Mutating a nanobody against dihydroorotate dehydrogenase

The target is dihydroorotate dehydrogenase from Hyphomicrobiales: MEDTELPVLIYTTFASLDDAKTVGGALVDARLAACVNVFPGMVSIYQWEGVRETADEVAMIVKTRAGLTDAVLTEVKRLHPYEVPALLVLPTQGGGAEYCAWIVEETQAGPQGGRV

The starting binder is a nanobody (VHH): QVQLQESGGGLVAAGGSLRLSCAASGNLSSIAVMGWYRQAPGKERELVASISSKGITDYADSVKGRFTISRDNAKNTVYLAMASLKPEDTAVYYCAANPNPFGGSRLNPNGGNLYWGQGTQVTVSS

Here is the predicted structure of the unmutated complex.
């Protein structure tokens, strides 16, 4: 049985800080996230078509309640500049009571986080 | 394995317009981002404009409002409409493409992950 008020983190990455701010701001404005944390200076290392590539990127963590997970994944995919963005859900076991309550309060815009 | 062919450069008077084209050919499994760089003599190569297959654009501040990038996905072709041209727009314009859909929505300034065209000269006379 899912607890829709438990905090969840959603990890994604961007090519630039401006892209991260744009998407993160849209999620907060729509009350799909209580907060986003944006981390510039991230280096991605991966294989692409048999070649190891290195890219400078920006990480973002979305802080929201578990009941909004699918709405956030849908909206980030829609807004994201990448064709196939990283979108990974990290469940939590909860956290500090006041902080978790704040996440719930800030995401009370409606049944699915309000606006599109 | 991807080849980029620019066209449409030339000499134009200040205040004039040009339209650049870049067609991609070869092994086109996916081209996520295409765009244009330019390099004036003695200067670093700089991003001018880019466009993703989703139509998401980015422009250098120096060209905003004057240049428009567009893309025909069916032809793997990108266009740069340049209006209100200034002498400072004089440069070799290079087409660039990033085929990687997982992180390729923007052109990477490192250059190592991009395909490049041979360049086309744009000269704006005062």
């Amino acid at each position: 049985m899912e607890d829709t008020e438990l905090p969840v983190l959603i990890y994604t990455t961007f090519a630039s800080l401006d892209d991260a701010k744009t998407v993160g701001g849209a999620l907060v404005d729509a009350r799909l996230a209580a907060c986003v944390n944006v981390f510039p200076g991230m280096v991605s290392i991966y294989q692409w078509e048999g070649v190891r590539e290195t890219a400078d990127e920006v990480a973002m963590i979305v802080k929201t309640r578990a009941g909004l997970t699918d709405a956030v994944l849908t909206e980030v995919k829609r807004l994201h500049p990448y064709e196939v963005p990283a979108l990974l859900v990290l469940p939590t076991q909860g956290g500090g009571a006041e902080y978790c309550a704040w996440i719930v309060e800030e995401t009370q815009a409606g049944p699915q986080g309000g606006r599109v | 394995q991807v080849q980029l062919q620019e066209s449409g450069g030339g000499l134009v008077a200040a205040g004039g317009s040009l339209r650049l084209s870049c067609a991609a050919s070869g092994n086109l499994s996916s081209i996520a981002v295409m765009g244009w760089y330019r390099q004036a003599p003695g200067k670093e190569r700089e991003l001018v404009a880019s466009i993703s297959s989703k139509g998401i654009t980015d422009y250098a501040d120096s060209v905003k409002g004057r240049f428009t990038i567009s893309r025909d996905n069916a032809k793997n072709t990108v266009y740069l409409a340049m209006a209100s041209l200034k002498p400072e727009d004089t440069a070799v314009y290079y087409c660039a493409a990033n085929p990687n859909p997982f992180g390729g929505s923007r052109l990477n300034p490192n250059g190592g992950n991009l395909y490049w065209g041979q360049g086309t000269q744009v000269t704006v006379s005062s």

Residues are numbered sequentially along each chain, not by an antibody scheme. All structures here are computed models, and the effects on binding are predicted from them, not measured.

The target site combines strands bearing Tyr46, Trp48 and the acidic Glu53, Asp56 and Glu57 with a loop from His80 to Val84. At the start, the binder's CDR3 sets Asn100, Pro101 and Phe102 against target Trp48 and pairs Arg106 with Asp19 on a target helix. CDR2 meets the loop around target Pro81 and Glu83. Each variant is made from the best design so far, called the template.

The first variant carries T57I, P99S and G103H, and it scores above the starting design. In CDR3, Pro99 only grazed target Trp48, whereas Ser99 hydrogen-bonds to it. His103 puts a polar ring where there was no side chain, lying against target Tyr46 and hydrogen-bonding to Glu57. Binder Tyr115 also gains a hydrogen bond to target Glu49. Position 57 in CDR2 makes no lasting contact, so the CDR3 mutations are the likelier contributors. All three enter the template.

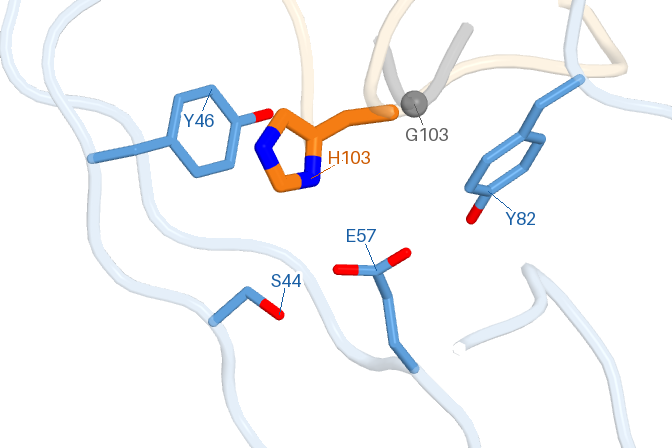
G103H, with the old side chain gray, the new one orange, and target Ser44, Tyr46, Glu57 and Tyr82 blue. These views use one predicted model apiece and draw its polar contacts as dashes; the text goes by what most predictions agree on, which may be fewer bonds.

Together, S30A, S53T, P101D and Y115W are predicted to destabilize the complex, and they are dropped. The variant cannot be placed reliably, so only the old contacts offer clues. Ser30 in CDR1 and Ser53 in CDR2 hydrogen-bonded to target Glu83, and Tyr115 to Glu49. Pro101 rested on target Trp48 and Glu83, with backbone hydrogen bonding to Glu83 and Val84. An aspartate there might sacrifice rigidity and repel Glu83.

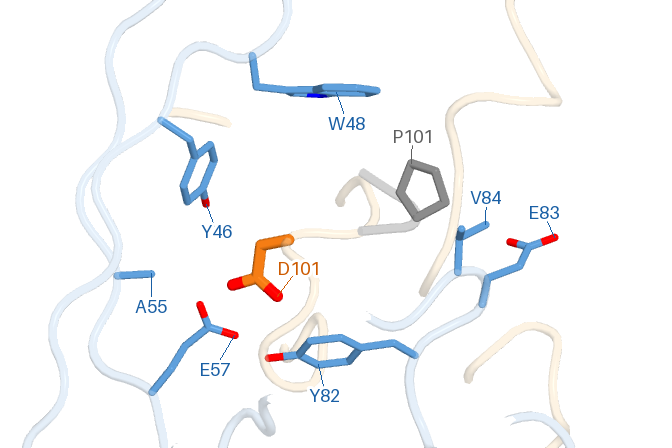
P101D laid onto the template's pose, near target Trp48, Glu83 and Val84.

With N100V alone, predicted affinity is far lower, and the template stands. Asn100 lay against target Trp48, and the valine variant has no dependable pose. A hydrophobic residue might seem a natural partner for tryptophan, but asparagine's polar amide or backbone preferences may help shape CDR3.

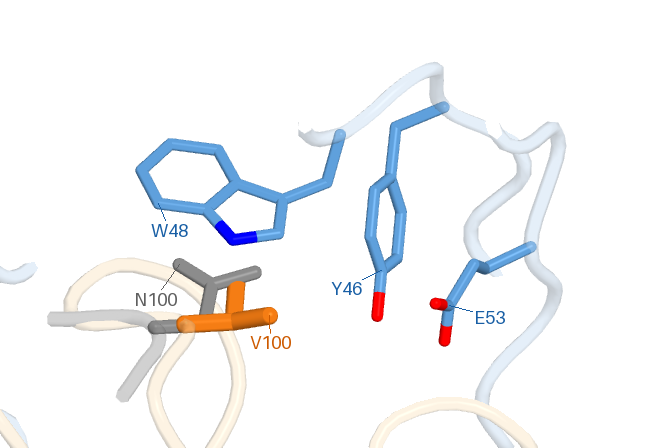
N100V beside target Tyr46, Trp48 and Glu53.

The CDR3 combination N100W, G104F and G111S scores far below the template and is set aside. No trustworthy pose emerges. Besides replacing Asn100 at target Trp48, it removes glycines that brushed target Tyr82 and Thr54. The new aromatic rings could crowd the loop, although losing Asn100 may be explanation enough.

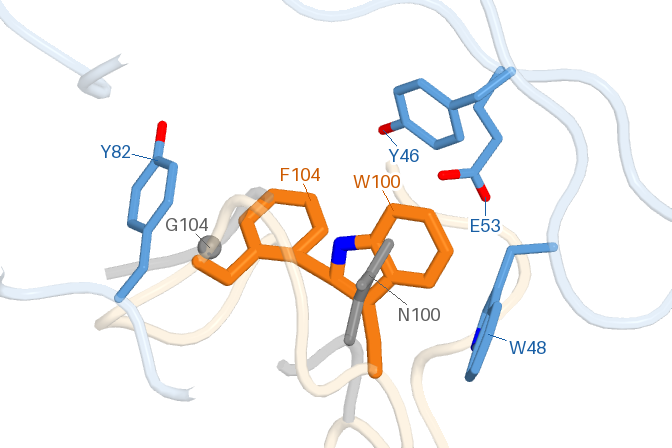
N100W and G104F with target Tyr46, Trp48, Glu53 and Tyr82.

A variant with G104A and P109E, both in CDR3, is predicted to bind better and becomes the template. Ala104 still only skims target Tyr82, while Glu109 reaches Ala15, where proline had no stable contact, despite nearing the like-charged Asp19. Binder His103 gains a backbone hydrogen bond to target Tyr82, and Asn113 a hydrogen bond to Glu53. Shifting where the loop is stiff and where it bends may help it settle.

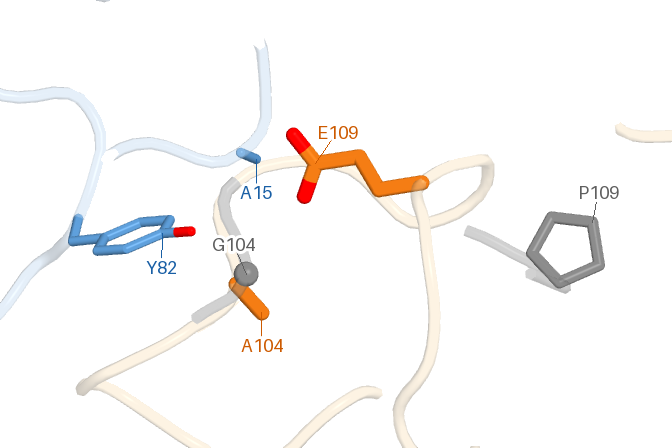
P109E and G104A near target Ala15 and Tyr82, with the old binder laid onto the new pose.

Next, G112R is predicted to stabilize the complex, and it is kept. This CDR3 glycine hardly met target Glu53. Arginine lies along Ala55 and hydrogen-bonds to Tyr82 and the backbone of Asp56. Binder Asn110 also gains a backbone bond with Asp56, while His103 loses its bond to Tyr82 and Glu109 is no longer close to Asp19. A long, positive hydrogen-bond donor plausibly suits this acidic strand.

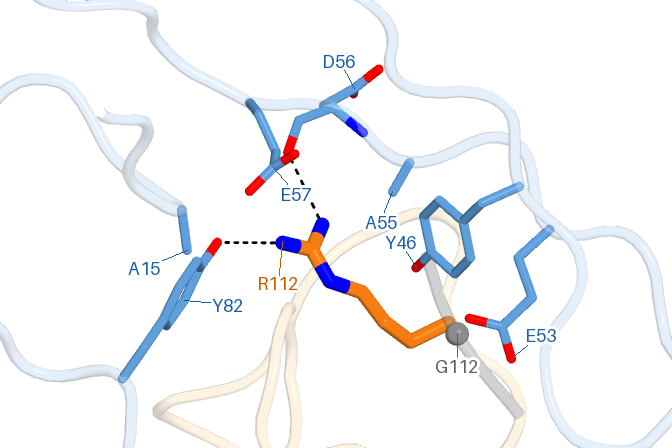
G112R among target Glu53, Ala55, Asp56 and Tyr82.

N113S leaves predicted affinity about the same and is not adopted. Serine keeps this CDR3 position's backbone hydrogen bond to target Glu53 but loses the side-chain one, and binder Lys54 loses its bond to the backbone of target Tyr82. Neither lost bond appears to matter much.

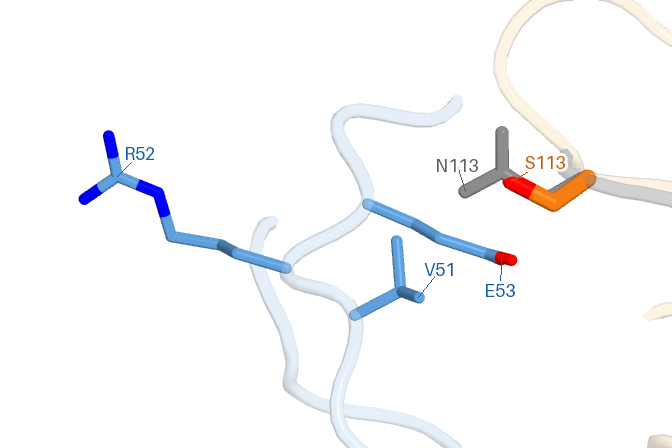
N113S next to target Val51, Arg52 and Glu53.

Combining S30G, K54L, S99R and S105P gives a variant predicted to bind far worse, so the template stays. Its placement is uncertain. Lys54 in CDR2 donated hydrogen bonds to the target backbone at Lys77, His80 and Tyr82, which leucine's side chain cannot do. Ser99 bonded to target Trp48 and Glu49, Ser105 in CDR3 sat against Pro81 and Tyr82, and Ser30 only grazed Glu83. Several losses could contribute.

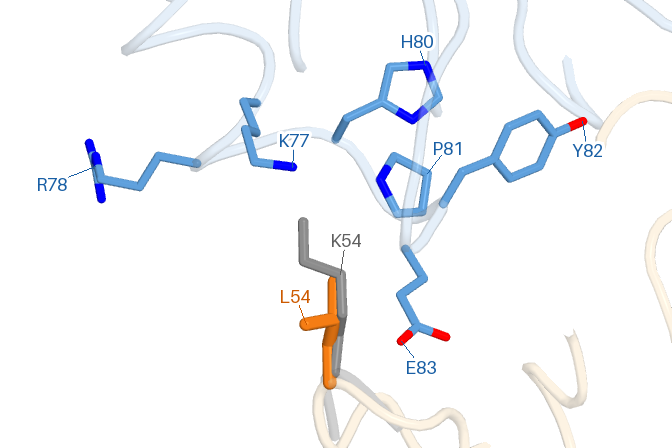
K54L laid onto the template's pose, near target Lys77, His80, Tyr82 and Glu83.

S99P, H103R, A104T and R112P together score far below the template and are discarded. Pro99 gives up the hydrogen bonds to target Trp48 and Glu49. Pro112 touches target Glu53 but loses arginine's hold on Ala55, Asp56 and Tyr82, and binder Asn110 lets go of Asp56. Thr104 remains peripheral. Arg103 stays on target Tyr46 and forms a salt bridge with Glu57, which apparently cannot offset the losses.

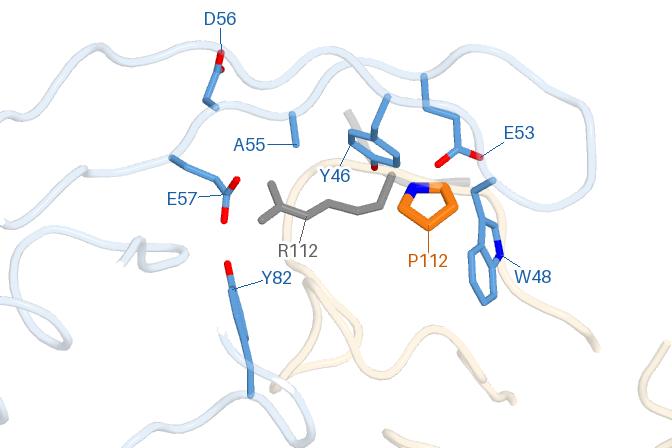
R112P with target Glu53, Ala55, Asp56 and Tyr82.

The S53K variant scores level with the template, which keeps serine. In CDR2, a hydrogen bond to target Glu83 becomes a salt bridge. The cost of desolvating and ordering a flexible lysine may cancel the added attraction.

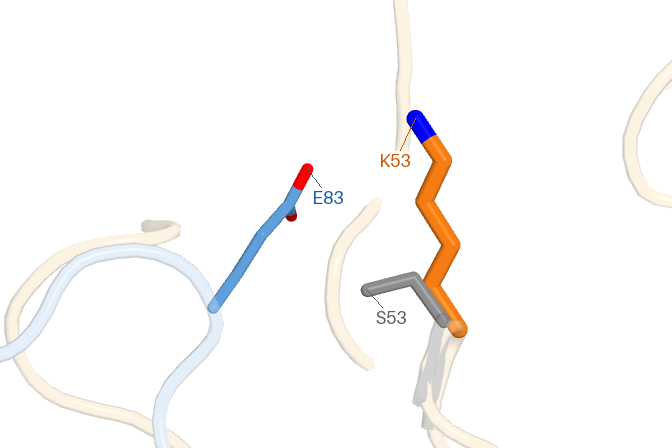
S53K beside target Glu83.

For the CDR3 mutations F102Y, A104D and R106Y, predicted affinity is much lower, and none is kept. Tyr102 covers target Trp48 and Val84 as phenylalanine did, and Asp104 scarcely reaches Tyr82. Tyr106 trades the salt bridge with target Asp19 for packing against Ala15 and Asp19 and hydrogen bonds to Ser16 and Asp19. Among other shifts, binder Arg112 loses its bond to Tyr82. Removing a positive charge while adding a negative one probably suits this acidic site poorly.

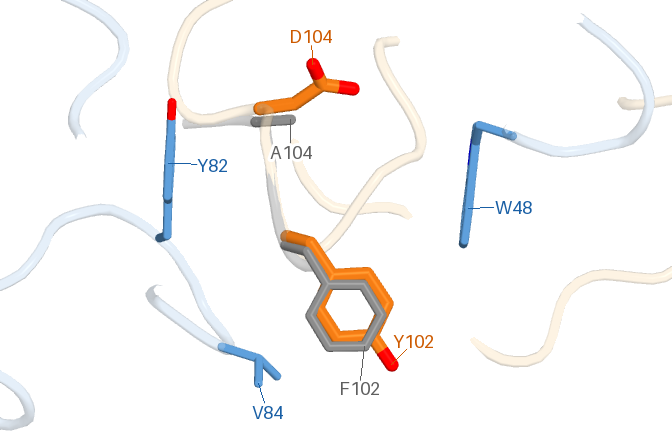
F102Y and A104D with target Trp48, Tyr82 and Val84.

Pairing N100L with F102I is predicted to destabilize the complex greatly, leaving the template unchanged. Both original residues leaned on target Trp48, and Phe102 also on Val84. With no reliable new pose, the loss of the aromatic ring cannot be weighed against the loss of Asn100.

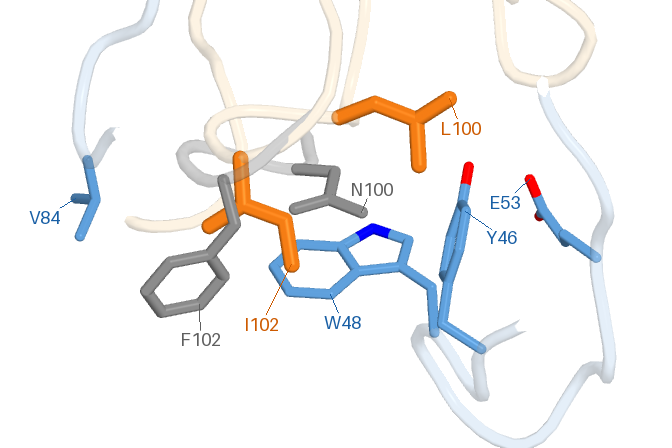
F102I and N100L near target Tyr46, Trp48, Glu53 and Val84.

On its own, S99E is predicted to bind worse, so Ser99 stays. Glutamate still touches target Trp48 and Glu49, but it loses serine's hydrogen bonds and brings a negative charge close to Glu49. This isolated change supports the value of a small, neutral hydroxyl here.

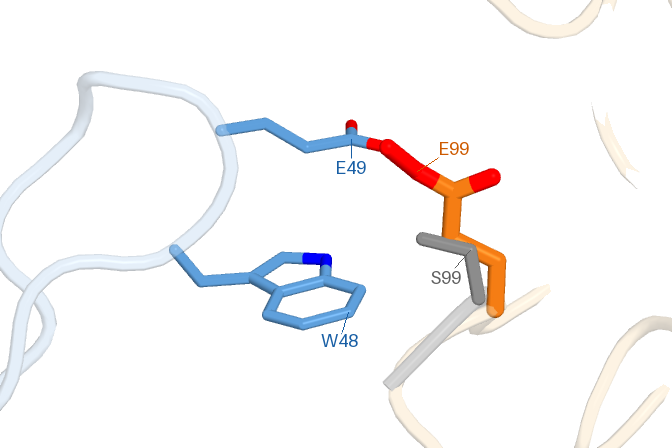
S99E beside target Trp48 and Glu49.

A variant bearing N100M, P101F, S105F and R112V scores far below the template and goes no further. It has no convincing pose. The replaced CDR3 residues met target Trp48, the Pro81 to Val84 stretch, and Ala55 and Asp56. Extra bulk and lost polar groups could both be responsible.

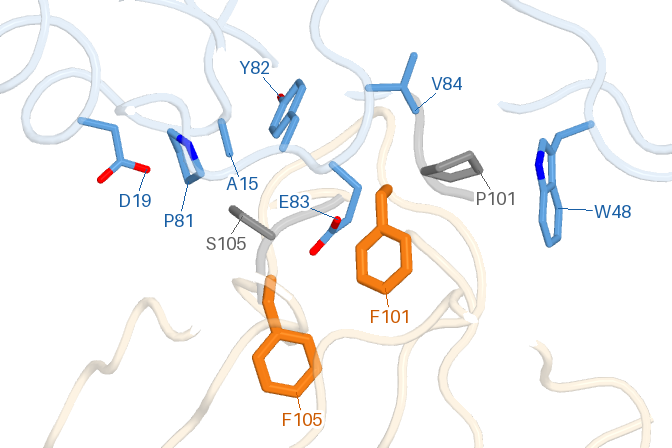
P101F and S105F with target Trp48, Pro81, Tyr82, Glu83 and Val84.

With L28Y, I56V, S105A and N110S, predicted affinity is higher, and all four are carried forward. Position 28 in CDR1 has no persistent target contact before or after. The smaller Val56 in CDR2 still rests on target Pro81, and Ala105 on Pro81 and Tyr82. Ser110 in CDR3 loses asparagine's packing and backbone bond with target Asp56, and only brushes that strand. These contacts do not explain the gain.

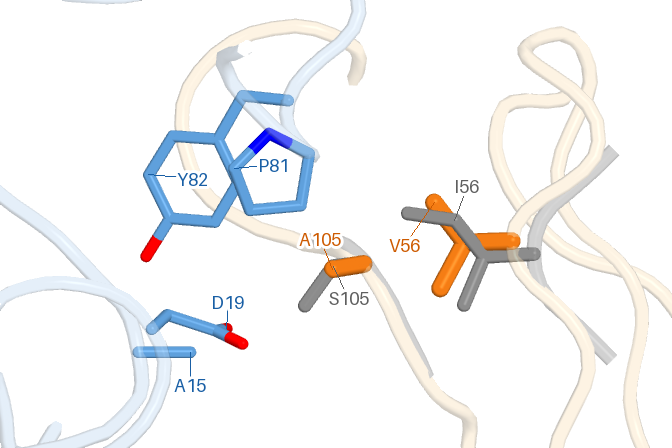
S105A and I56V near target Ala15, Asp19, Pro81 and Tyr82.

That variant is the best overall, with a confidently modelled interface, and it is predicted to bind far better than the start: QVQLQESGGGLVAAGGSLRLSCAASGNYSSIAVMGWYRQAPGKERELVASISSKGVIDYADSVKGRFTISRDNAKNTVYLAMASLKPEDTAVYYCAANSNPFHAARLNESGRNLYWGQGTQVTVSS

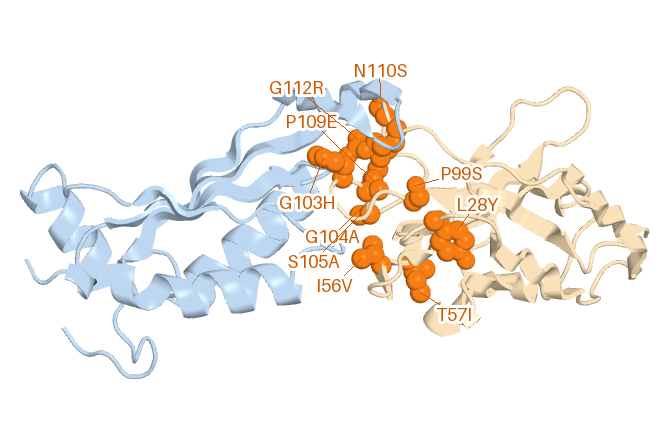
The whole final complex, with the target pale blue, the binder pale orange, and side chains that differ from the start as orange spheres.

Against this target, the predictions favor a CDR3 that keeps Asn100, Pro101 and Phe102 around target Trp48. The evidence is most direct for Asn100, since the other two change only in combinations. Flanking them, the favored residues are a small hydrogen-bonding serine at 99, a histidine at 103 for target Tyr46 and Glu57, and probably small side chains at 104 and 105. Arginine suits binder position 112, reaching target Asp56 and Tyr82, and appears to suit 106, opposite Asp19. In CDR2, the models favor keeping Lys54 as a donor to the target backbone, while position 53 accepts serine or lysine facing Glu83. They argue against hydrophobic replacements for Asn100, an acid at 99 and, less certainly, bulk or negative charge at 101 and 104, or proline at 99 and 112.